# Side-chain replacements in a nanobody directed at a Flavobacterium thioredoxin domain-containing protein

A proline set within a helix marks the site studied here on a thioredoxin domain-containing protein from Flavobacterium. Aliphatic side chains lie nearby, along with a strand and a charged loop. Every structure and binding outcome described below was predicted by computation, and none was measured.

Target sequence: MKNLKLVVALFLVSFGAFAQTESKVYAVVTKADWCPTCKEHGTRVITEVLPLYKEPVVSILVYDVTDSETKKASSVALESLGIDKEITKRNVTGEIAFINAKTKKIISRISVAKSNEQIKKAFDQAIIKSKLN

Starting nanobody (VHH) sequence: QVQLQESGGGLVQAGGSLRLSCAASGSPISKNTVTWYRQAPGKQREWVATMFNFAVLLYASSVEGRFTLSRDNAKNTVYLQMNSLKPEDTAVYYCNLVKRGRHYWGQGTQVTVSS

Predicted starting complex, target first:
Amino acid sequence: MKNLKLVVALFLVSFGAFAQTESKVYAVVTKADWCPTCKEHGTRVITEVLPLYKEPVVSILVYDVTDSETKKASSVALESLGIDKEITKRNVTGEIAFINAKTKKIISRISVAKSNEQIKKAFDQAIIKSKLN
Amino acid sequence: QVQLQESGGGLVQAGGSLRLSCAASGSPISKNTVTWYRQAPGKQREWVATMFNFAVLLYASSVEGRFTLSRDNAKNTVYLQMNSLKPEDTAVYYCNLVKRGRHYWGQGTQVTVSS
């Protein structure tokens, strides 16, 4: 190992490489007030998991499909980011979709019904995968 | 070090309004998730509302439509506007900020809603 900046040969990418790439993931939570999964698990995920992930690495977004008004309102940010079509073509509530902010493509998805540990792993893996593209 | 100070609590009649403030020091509120909790005597602490970023605000179903989050970045302060207050909103309200996975809490501010 040459120095701490030159991390390990093929994993040995320098710290500069990580600092220079904006690793950014959109974590889009699709929810509805009528969704049983959202009611049962939503508060736990909101209070115990989502706060661990923040800008600039992760942007938390919400797509609220409770009714036409909430859907319209919550789609504005998705449209401005160019990810609305990726999100709206799948119609599942109680789910977090991870989107690569650069490519605008789905990385992975996970249900809020999974454990905190499983959801945290999904965030961490999405962050890792976002750096590979 | 992050420090939070809540204010704006008090006694109000049912149907009334209050605005709570959470003033932060030691970290910008714009960079962190800020959450309001409340705790009535003898009950577990209850989630009220969370501000994840400028565009994403989430509310507990019991307060949605009545409570509104906002912030003033220049004052490094988050606000909770509470309208149409009910006796069941009576509690100590706590502000919480998460930075690098650590939770920071204020001392709380008492809200009492009389019928």

Residues are numbered sequentially along each chain, without an antibody numbering scheme. In the starting model, binder Thr33, Phe52 and Val98 surrounded the proline, target Pro51. Binder framework residues Tyr37 and Trp47 rested on the adjoining helical surface, while CDR2 reached target strand residues Ile60 and Val62. Each trial modified the best design so far, called the template, and was compared with it.

## Trial 1: Leu58→Phe/Gly101→Arg

With Leu58→Phe/Gly101→Arg, the predicted association of the binder with the target improved. In CDR2, Phe58 lay against target Ile46 and Val62, as leucine had. In CDR3, Gly101 had only grazed target Leu52, whereas arginine packed against Leu52 and Tyr53, hydrogen-bonded to Tyr53 and formed a salt bridge with Asp124. Binder Val56 also gained contact with target Ile60. The arginine contacts offered a plausible explanation, although this trial did not separate the replacements. Both were carried forward.

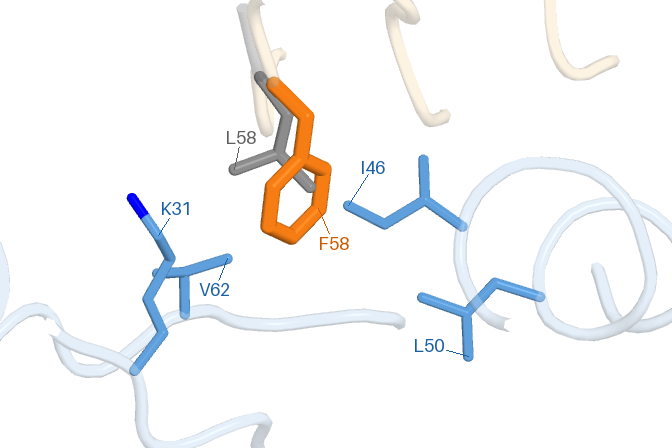
Leu58→Phe, with the old side chain in gray, the new one in orange, and target Lys31, Ile46, Leu50 and Val62 in blue. The close-ups each come from a single predicted structure, whose polar contacts are dashed; some don't hold up in repeat predictions, and the text doesn't count them.

## Trial 2: Arg100→Phe

For this binder, Arg100→Phe was predicted to be binding-neutral. Both side chains at this CDR3 position made only marginal contact with target Lys54, which may explain why exchanging a positive charge for an aromatic ring mattered little. The template was retained.

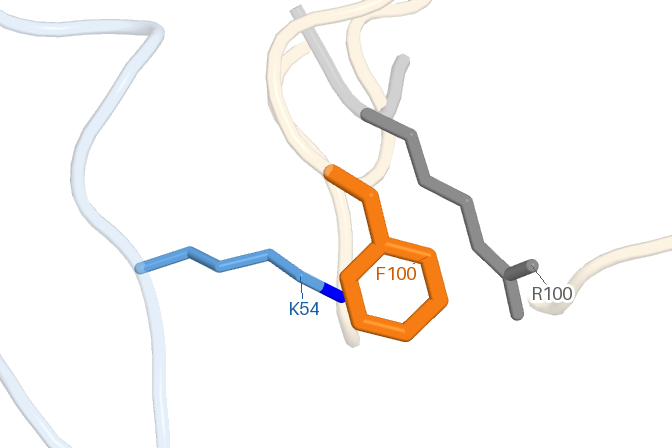
Arg100→Phe beside target Lys54.

## Trial 3: Asn53→Glu/Arg100→Ile

The Asn53→Glu/Arg100→Ile variant was computed to engage the target less strongly than the template did. In the template, CDR2 residue Asn53 lightly touched target Glu55, and binder Arg100 brushed target Lys54. The variant could not be placed reliably, so its contacts were unknown. Repulsion between the new glutamate and Glu55 was possible, but neither replacement was isolated, and neither was kept.

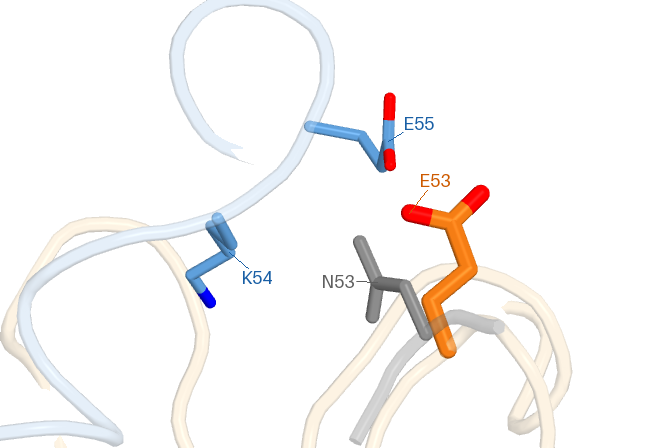
Asn53→Glu near target Lys54 and Glu55.

## Trial 4: Asn53→His

With Asn53→His, the modelled association deteriorated sharply, and no dependable binding geometry emerged. The slight contact between asparagine and target Glu55 did not explain so large a loss. In the starting model, however, Asn53 had hydrogen-bonded to the backbone of target Ile60, suggesting that a compact amide fitted near the target main chain where a larger ring could not. Asn53 stayed.

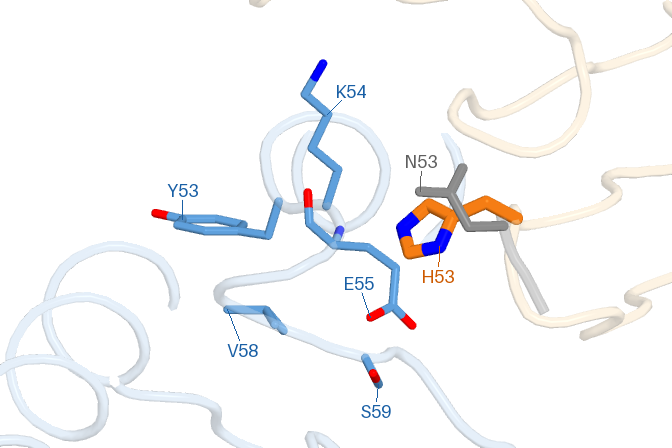
Asn53→His with target Tyr53, Lys54, Glu55, Val58 and Ser59.

## Trial 5: Arg101→Gly

The reversion Arg101→Gly hindered predicted binding. It removed the side chain that had lain against target Leu52 and Tyr53, hydrogen-bonded to Tyr53 and paired with Asp124, and the position of the binder became uncertain. Because binder Phe58 remained, this trial isolated a contribution from Arg101, probably reflecting its combination of a long aliphatic stem and a charged tip. The template kept arginine.

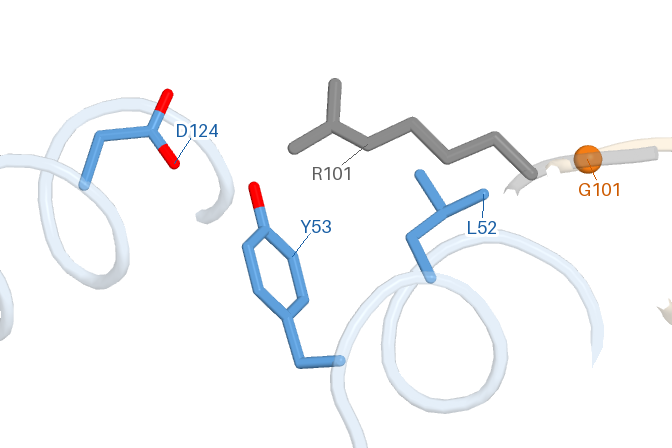
Arg101→Gly with target Leu52, Tyr53 and Asp124.

## Trial 6: Thr33→Val

The Thr33→Val variant was predicted to engage the target about as strongly as the template did. Valine, similar in shape to threonine but lacking its hydroxyl, preserved the packing of this CDR1 position against target Pro51. Elsewhere, the salt bridge from binder Arg101 to target Asp124 was lost, with no evident net cost. The replacement was not adopted in this trial.

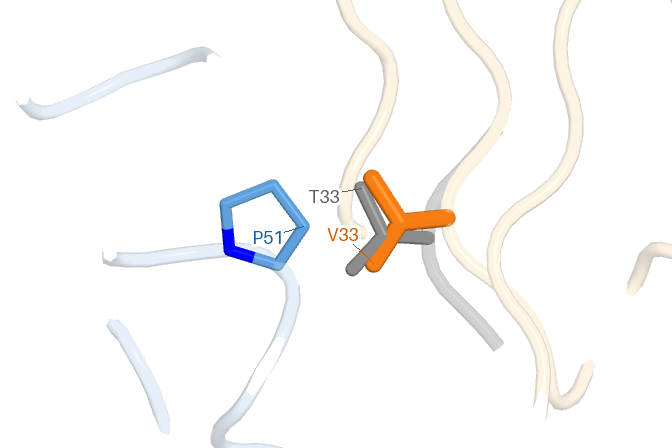
Thr33→Val beside target Pro51.

## Trial 7: Val56→Thr

With Val56→Thr, the computed association improved. Valine at this CDR2 position had rested against target Ile60. Threonine hydrogen-bonded to the Ile60 backbone and packed along Ile60, Leu61 and Val62. A small branched side chain bearing a hydroxyl apparently suited a strand that offered both nonpolar surface and an accessible main-chain partner. This variant became the template.

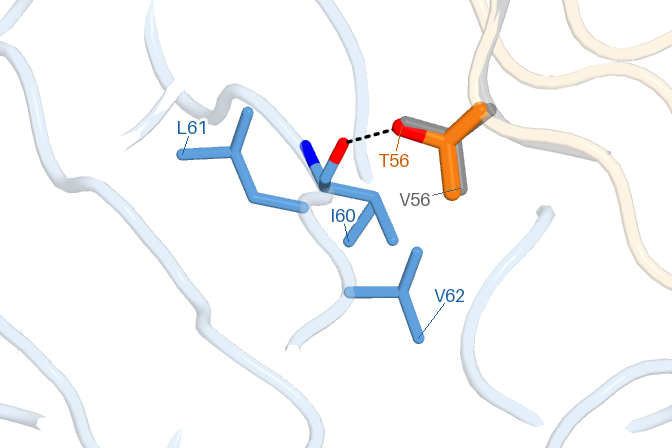
Val56→Thr alongside target Ile60, Leu61 and Val62.

## Trial 8: Asn53→Lys/Thr56→Met

For this binder, Asn53→Lys/Thr56→Met severely hindered predicted binding. In the template, Asn53 contacted target Glu55 and hydrogen-bonded to the backbone of target Val58, while Thr56 bonded to that of Ile60. The variant yielded no trustworthy arrangement of the complex. Two long side chains may have disrupted these close-range interactions, but their shares of the loss were unresolved. Both were discarded.

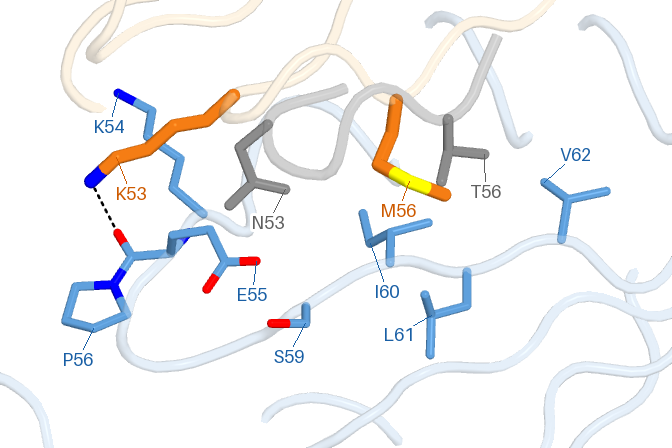
Asn53→Lys/Thr56→Met with target Lys54, Glu55, Pro56, Ser59, Ile60, Leu61 and Val62.

## Trial 9: Asn53→Gly/Phe58→Tyr

In the model, the Asn53→Gly/Phe58→Tyr variant engaged the target less strongly than the template did. Glycine lost the hydrogen bond to the backbone of target Val58 and scarcely reached Glu55. Tyrosine met the same target residues as phenylalanine: Lys31, Ile46 and Val62. The contacts pointed toward the missing asparagine, although a cost from the added hydroxyl could not be excluded. The template was unchanged.

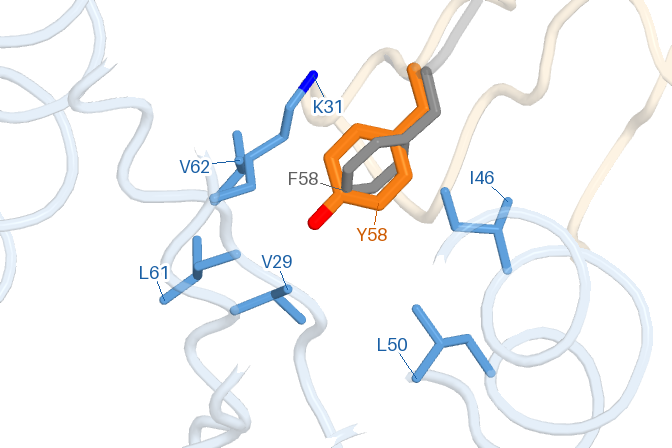
Phe58→Tyr with target Val29, Lys31, Ile46, Leu50, Leu61 and Val62.

## Trial 10: Ala55→Val

With Ala55→Val, the predicted association strengthened. Alanine at this CDR2 position had made no consistent contact, and valine only skimmed target Leu61 and Ala77. The extra nonpolar surface or an effect on loop shape may have helped, but such light contacts did not fully explain the gain. Val55 was carried forward.

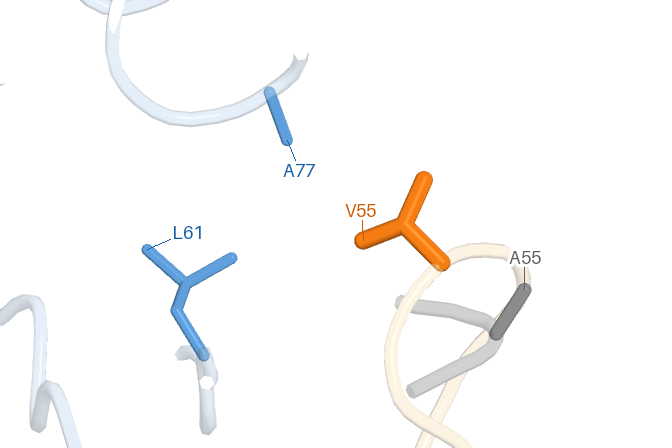
Ala55→Val near target Leu61 and Ala77.

## Trial 11: Asn32→Thr/Thr56→Tyr

Asn32→Thr/Thr56→Tyr was computed to hinder binding greatly. It replaced CDR1 residue Asn32, which had hydrogen-bonded to target Lys54, together with the threonine bonded to the target Ile60 backbone. No reliable new contacts could be assigned. Tyrosine may have been too bulky beside the strand, and threonine too short to reach Lys54, but these effects were not separated. Neither replacement was retained.

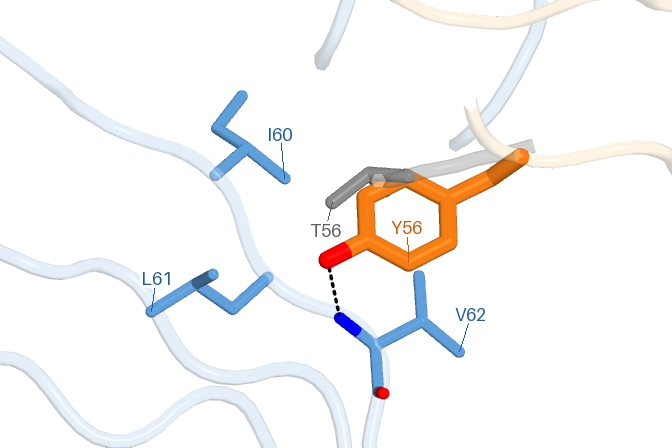
Thr56→Tyr alongside target Ile60, Leu61 and Val62.

## Trial 12: Thr56→Met

The Thr56→Met variant was predicted to engage the target far less strongly than the template did, and its orientation was poorly defined. This single replacement isolated the sensitivity of binder position 56. Methionine lacks the hydroxyl for bonding to the target Ile60 backbone, but so did the original valine, which had been accommodated. Its greater length or lack of branching therefore probably added to the loss. Thr56 stayed.

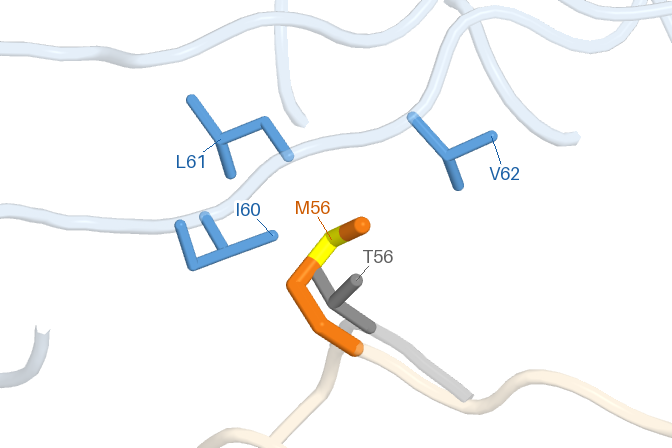
Thr56→Met superimposed on the template pose, with target Ile60, Leu61 and Val62.

## Trial 13: Lys31→Glu

With Lys31→Glu in the binder's CDR1, the modelled association appeared to hold. Lysine had made glancing contact with target Lys54, and glutamate made similarly faint contact with Lys54 and Glu55. Reversing a charge at the rim, near target residues of both signs, seemed to offer no net advantage. The template kept lysine.

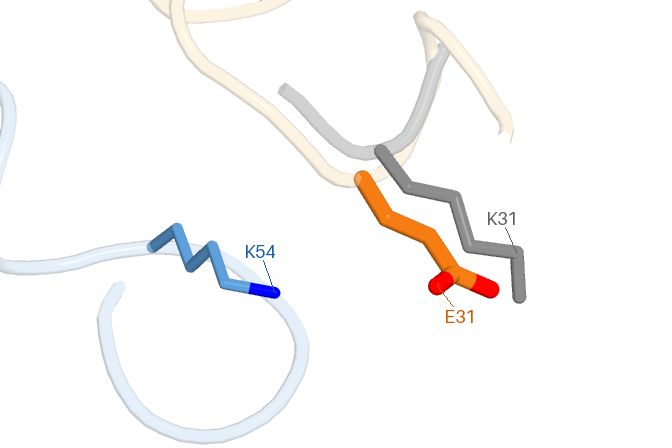
Binder Lys31→Glu beside target Lys54.

## Trial 14: Phe58→Met

For this binder, Phe58→Met helped predicted binding. Both side chains lay against target Lys31, Ile46 and Val62, so a change of partners did not account for the gain. Flexible methionine may have conformed better than a rigid ring to this largely aliphatic surface between helix and strands. Met58 entered the template.

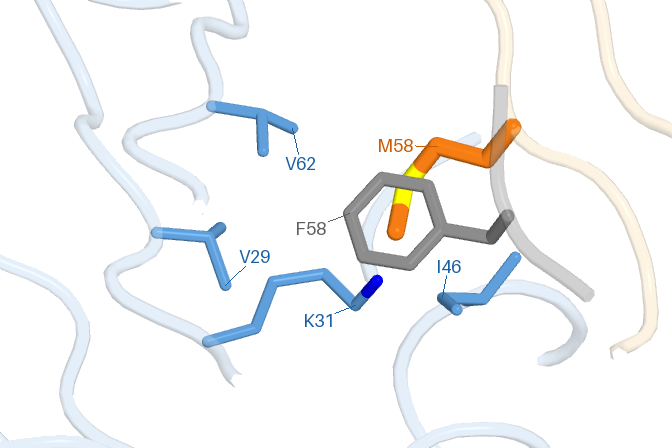
Phe58→Met with target Val29, Lys31, Ile46 and Val62.

## Trial 15: Thr33→Val/Lys99→Glu

The Thr33→Val/Lys99→Glu variant was computed to engage the target more strongly than the template did. Binder position 33 still packed against target Pro51, and CDR3 position 99 remained at the fringe of target Lys54. Glutamate could have turned repulsion from that lysine into attraction, although no salt bridge appeared. Thr33→Val alone had been neutral on an earlier template, but Lys99→Glu was not tested alone, so the source of the gain remained uncertain. Both were carried forward.

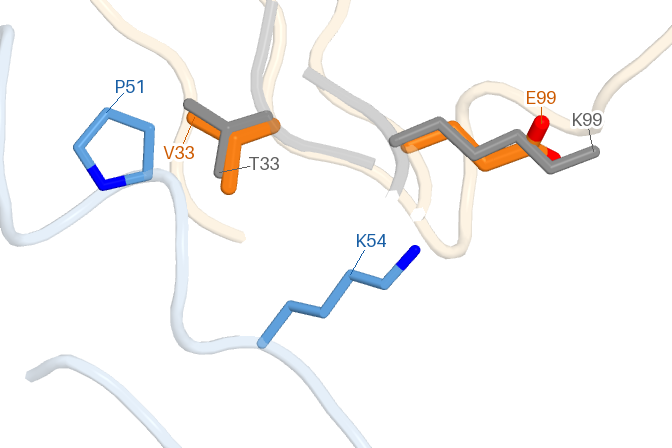
Thr33→Val/Lys99→Glu with target Pro51 and Lys54.

## Trial 16: Phe52→Leu/Asn53→Phe

With Phe52→Leu/Asn53→Phe, the predicted association deteriorated markedly. In CDR2, Phe52 had spanned target Ile46, Leu50, Pro51 and Ile60, and Asn53 had hydrogen-bonded to the Ile60 backbone in this template. The variant found no well-supported placement. Leucine may have underfilled the hydrophobic patch, while a phenylalanine side chain could not supply the hydrogen bond. Either could have caused the loss, and both were dropped.

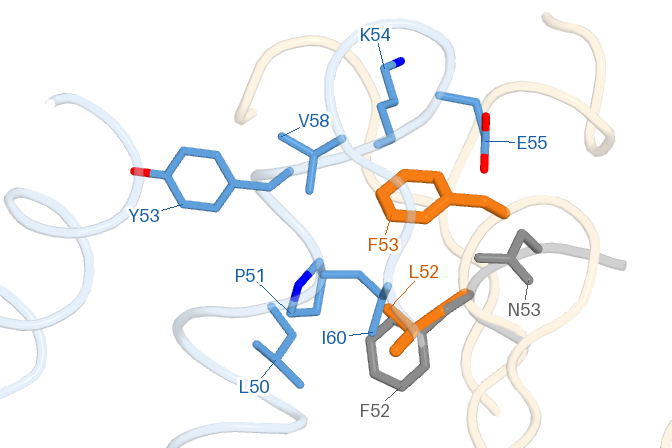
Phe52→Leu/Asn53→Phe superimposed on the template pose, with target Leu50, Pro51, Tyr53, Lys54, Glu55, Val58 and Ile60.

## Trial 17: Phe52→Asp/Glu99→Ser

Phe52→Asp/Glu99→Ser greatly hindered modelled binding and left the geometry of the complex unresolved. Aspartate introduced a short, charged group where the ring had covered target Ile46, Leu50, Pro51 and Ile60, whereas binder Glu99 had only brushed target Lys54. The cost of burying a carboxylate against nonpolar residues seemed the likelier cause, though a contribution from serine remained possible. The template was retained.

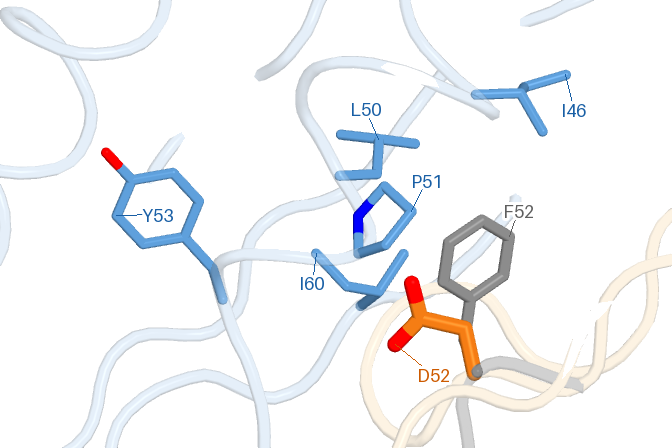
Phe52→Asp with target Ile46, Leu50, Pro51, Tyr53 and Ile60.

## The resulting design

The best design overall came from trial 15 and carried Thr33→Val/Ala55→Val/Val56→Thr/Leu58→Met/Lys99→Glu/Gly101→Arg. Its predicted binding was far better than that of the starting nanobody, and its interface was modelled with confidence.

Final sequence: QVQLQESGGGLVQAGGSLRLSCAASGSPISKNVVTWYRQAPGKQREWVATMFNFVTLMYASSVEGRFTLSRDNAKNTVYLQMNSLKPEDTAVYYCNLVERRRHYWGQGTQVTVSS

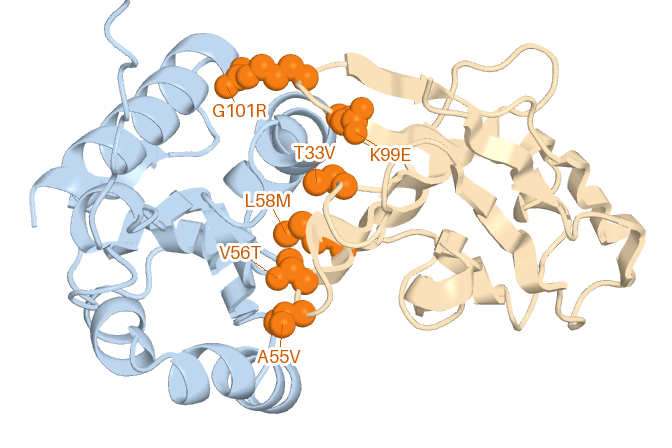
The whole final complex, with the target in pale blue, the binder in pale orange and side chains that differ from the start as orange spheres.

## What the predictions favored at this site

The predictions favored a hydrophobic center around target Pro51 and Ile46. Binder Phe52 bridged the helix and strand, Val98 and either valine or threonine at position 33 flanked the proline, and Tyr37 and Trp47 covered target Thr47. At binder position 58, flexible methionine was preferred to phenylalanine. Positions 37, 47 and 98 were never varied, so their roles rested on contacts alone.

Around that center, the favored binder presented short polar side chains, Asn53 and Thr56, to the backbone of target Ile60. It also used Asn32 to hydrogen-bond to target Lys54, and a long, cationic Arg101 to reach target Tyr53 and Asp124. At the binder's rim, valine was preferred to alanine at position 55, and Glu99 was favored in combination with Val33, while single replacements at 31 and 100 made little difference. Binder Glu64 remained close to the like charges of target Asp33 and Asp64, a possible liability that went untested.

The predictions argued most directly against histidine at binder position 53, methionine at 56 and glycine at 101. Paired replacements further suggested avoiding other substitutes for Asn53, a bulky ring at 56, and smaller or charged side chains in place of Phe52.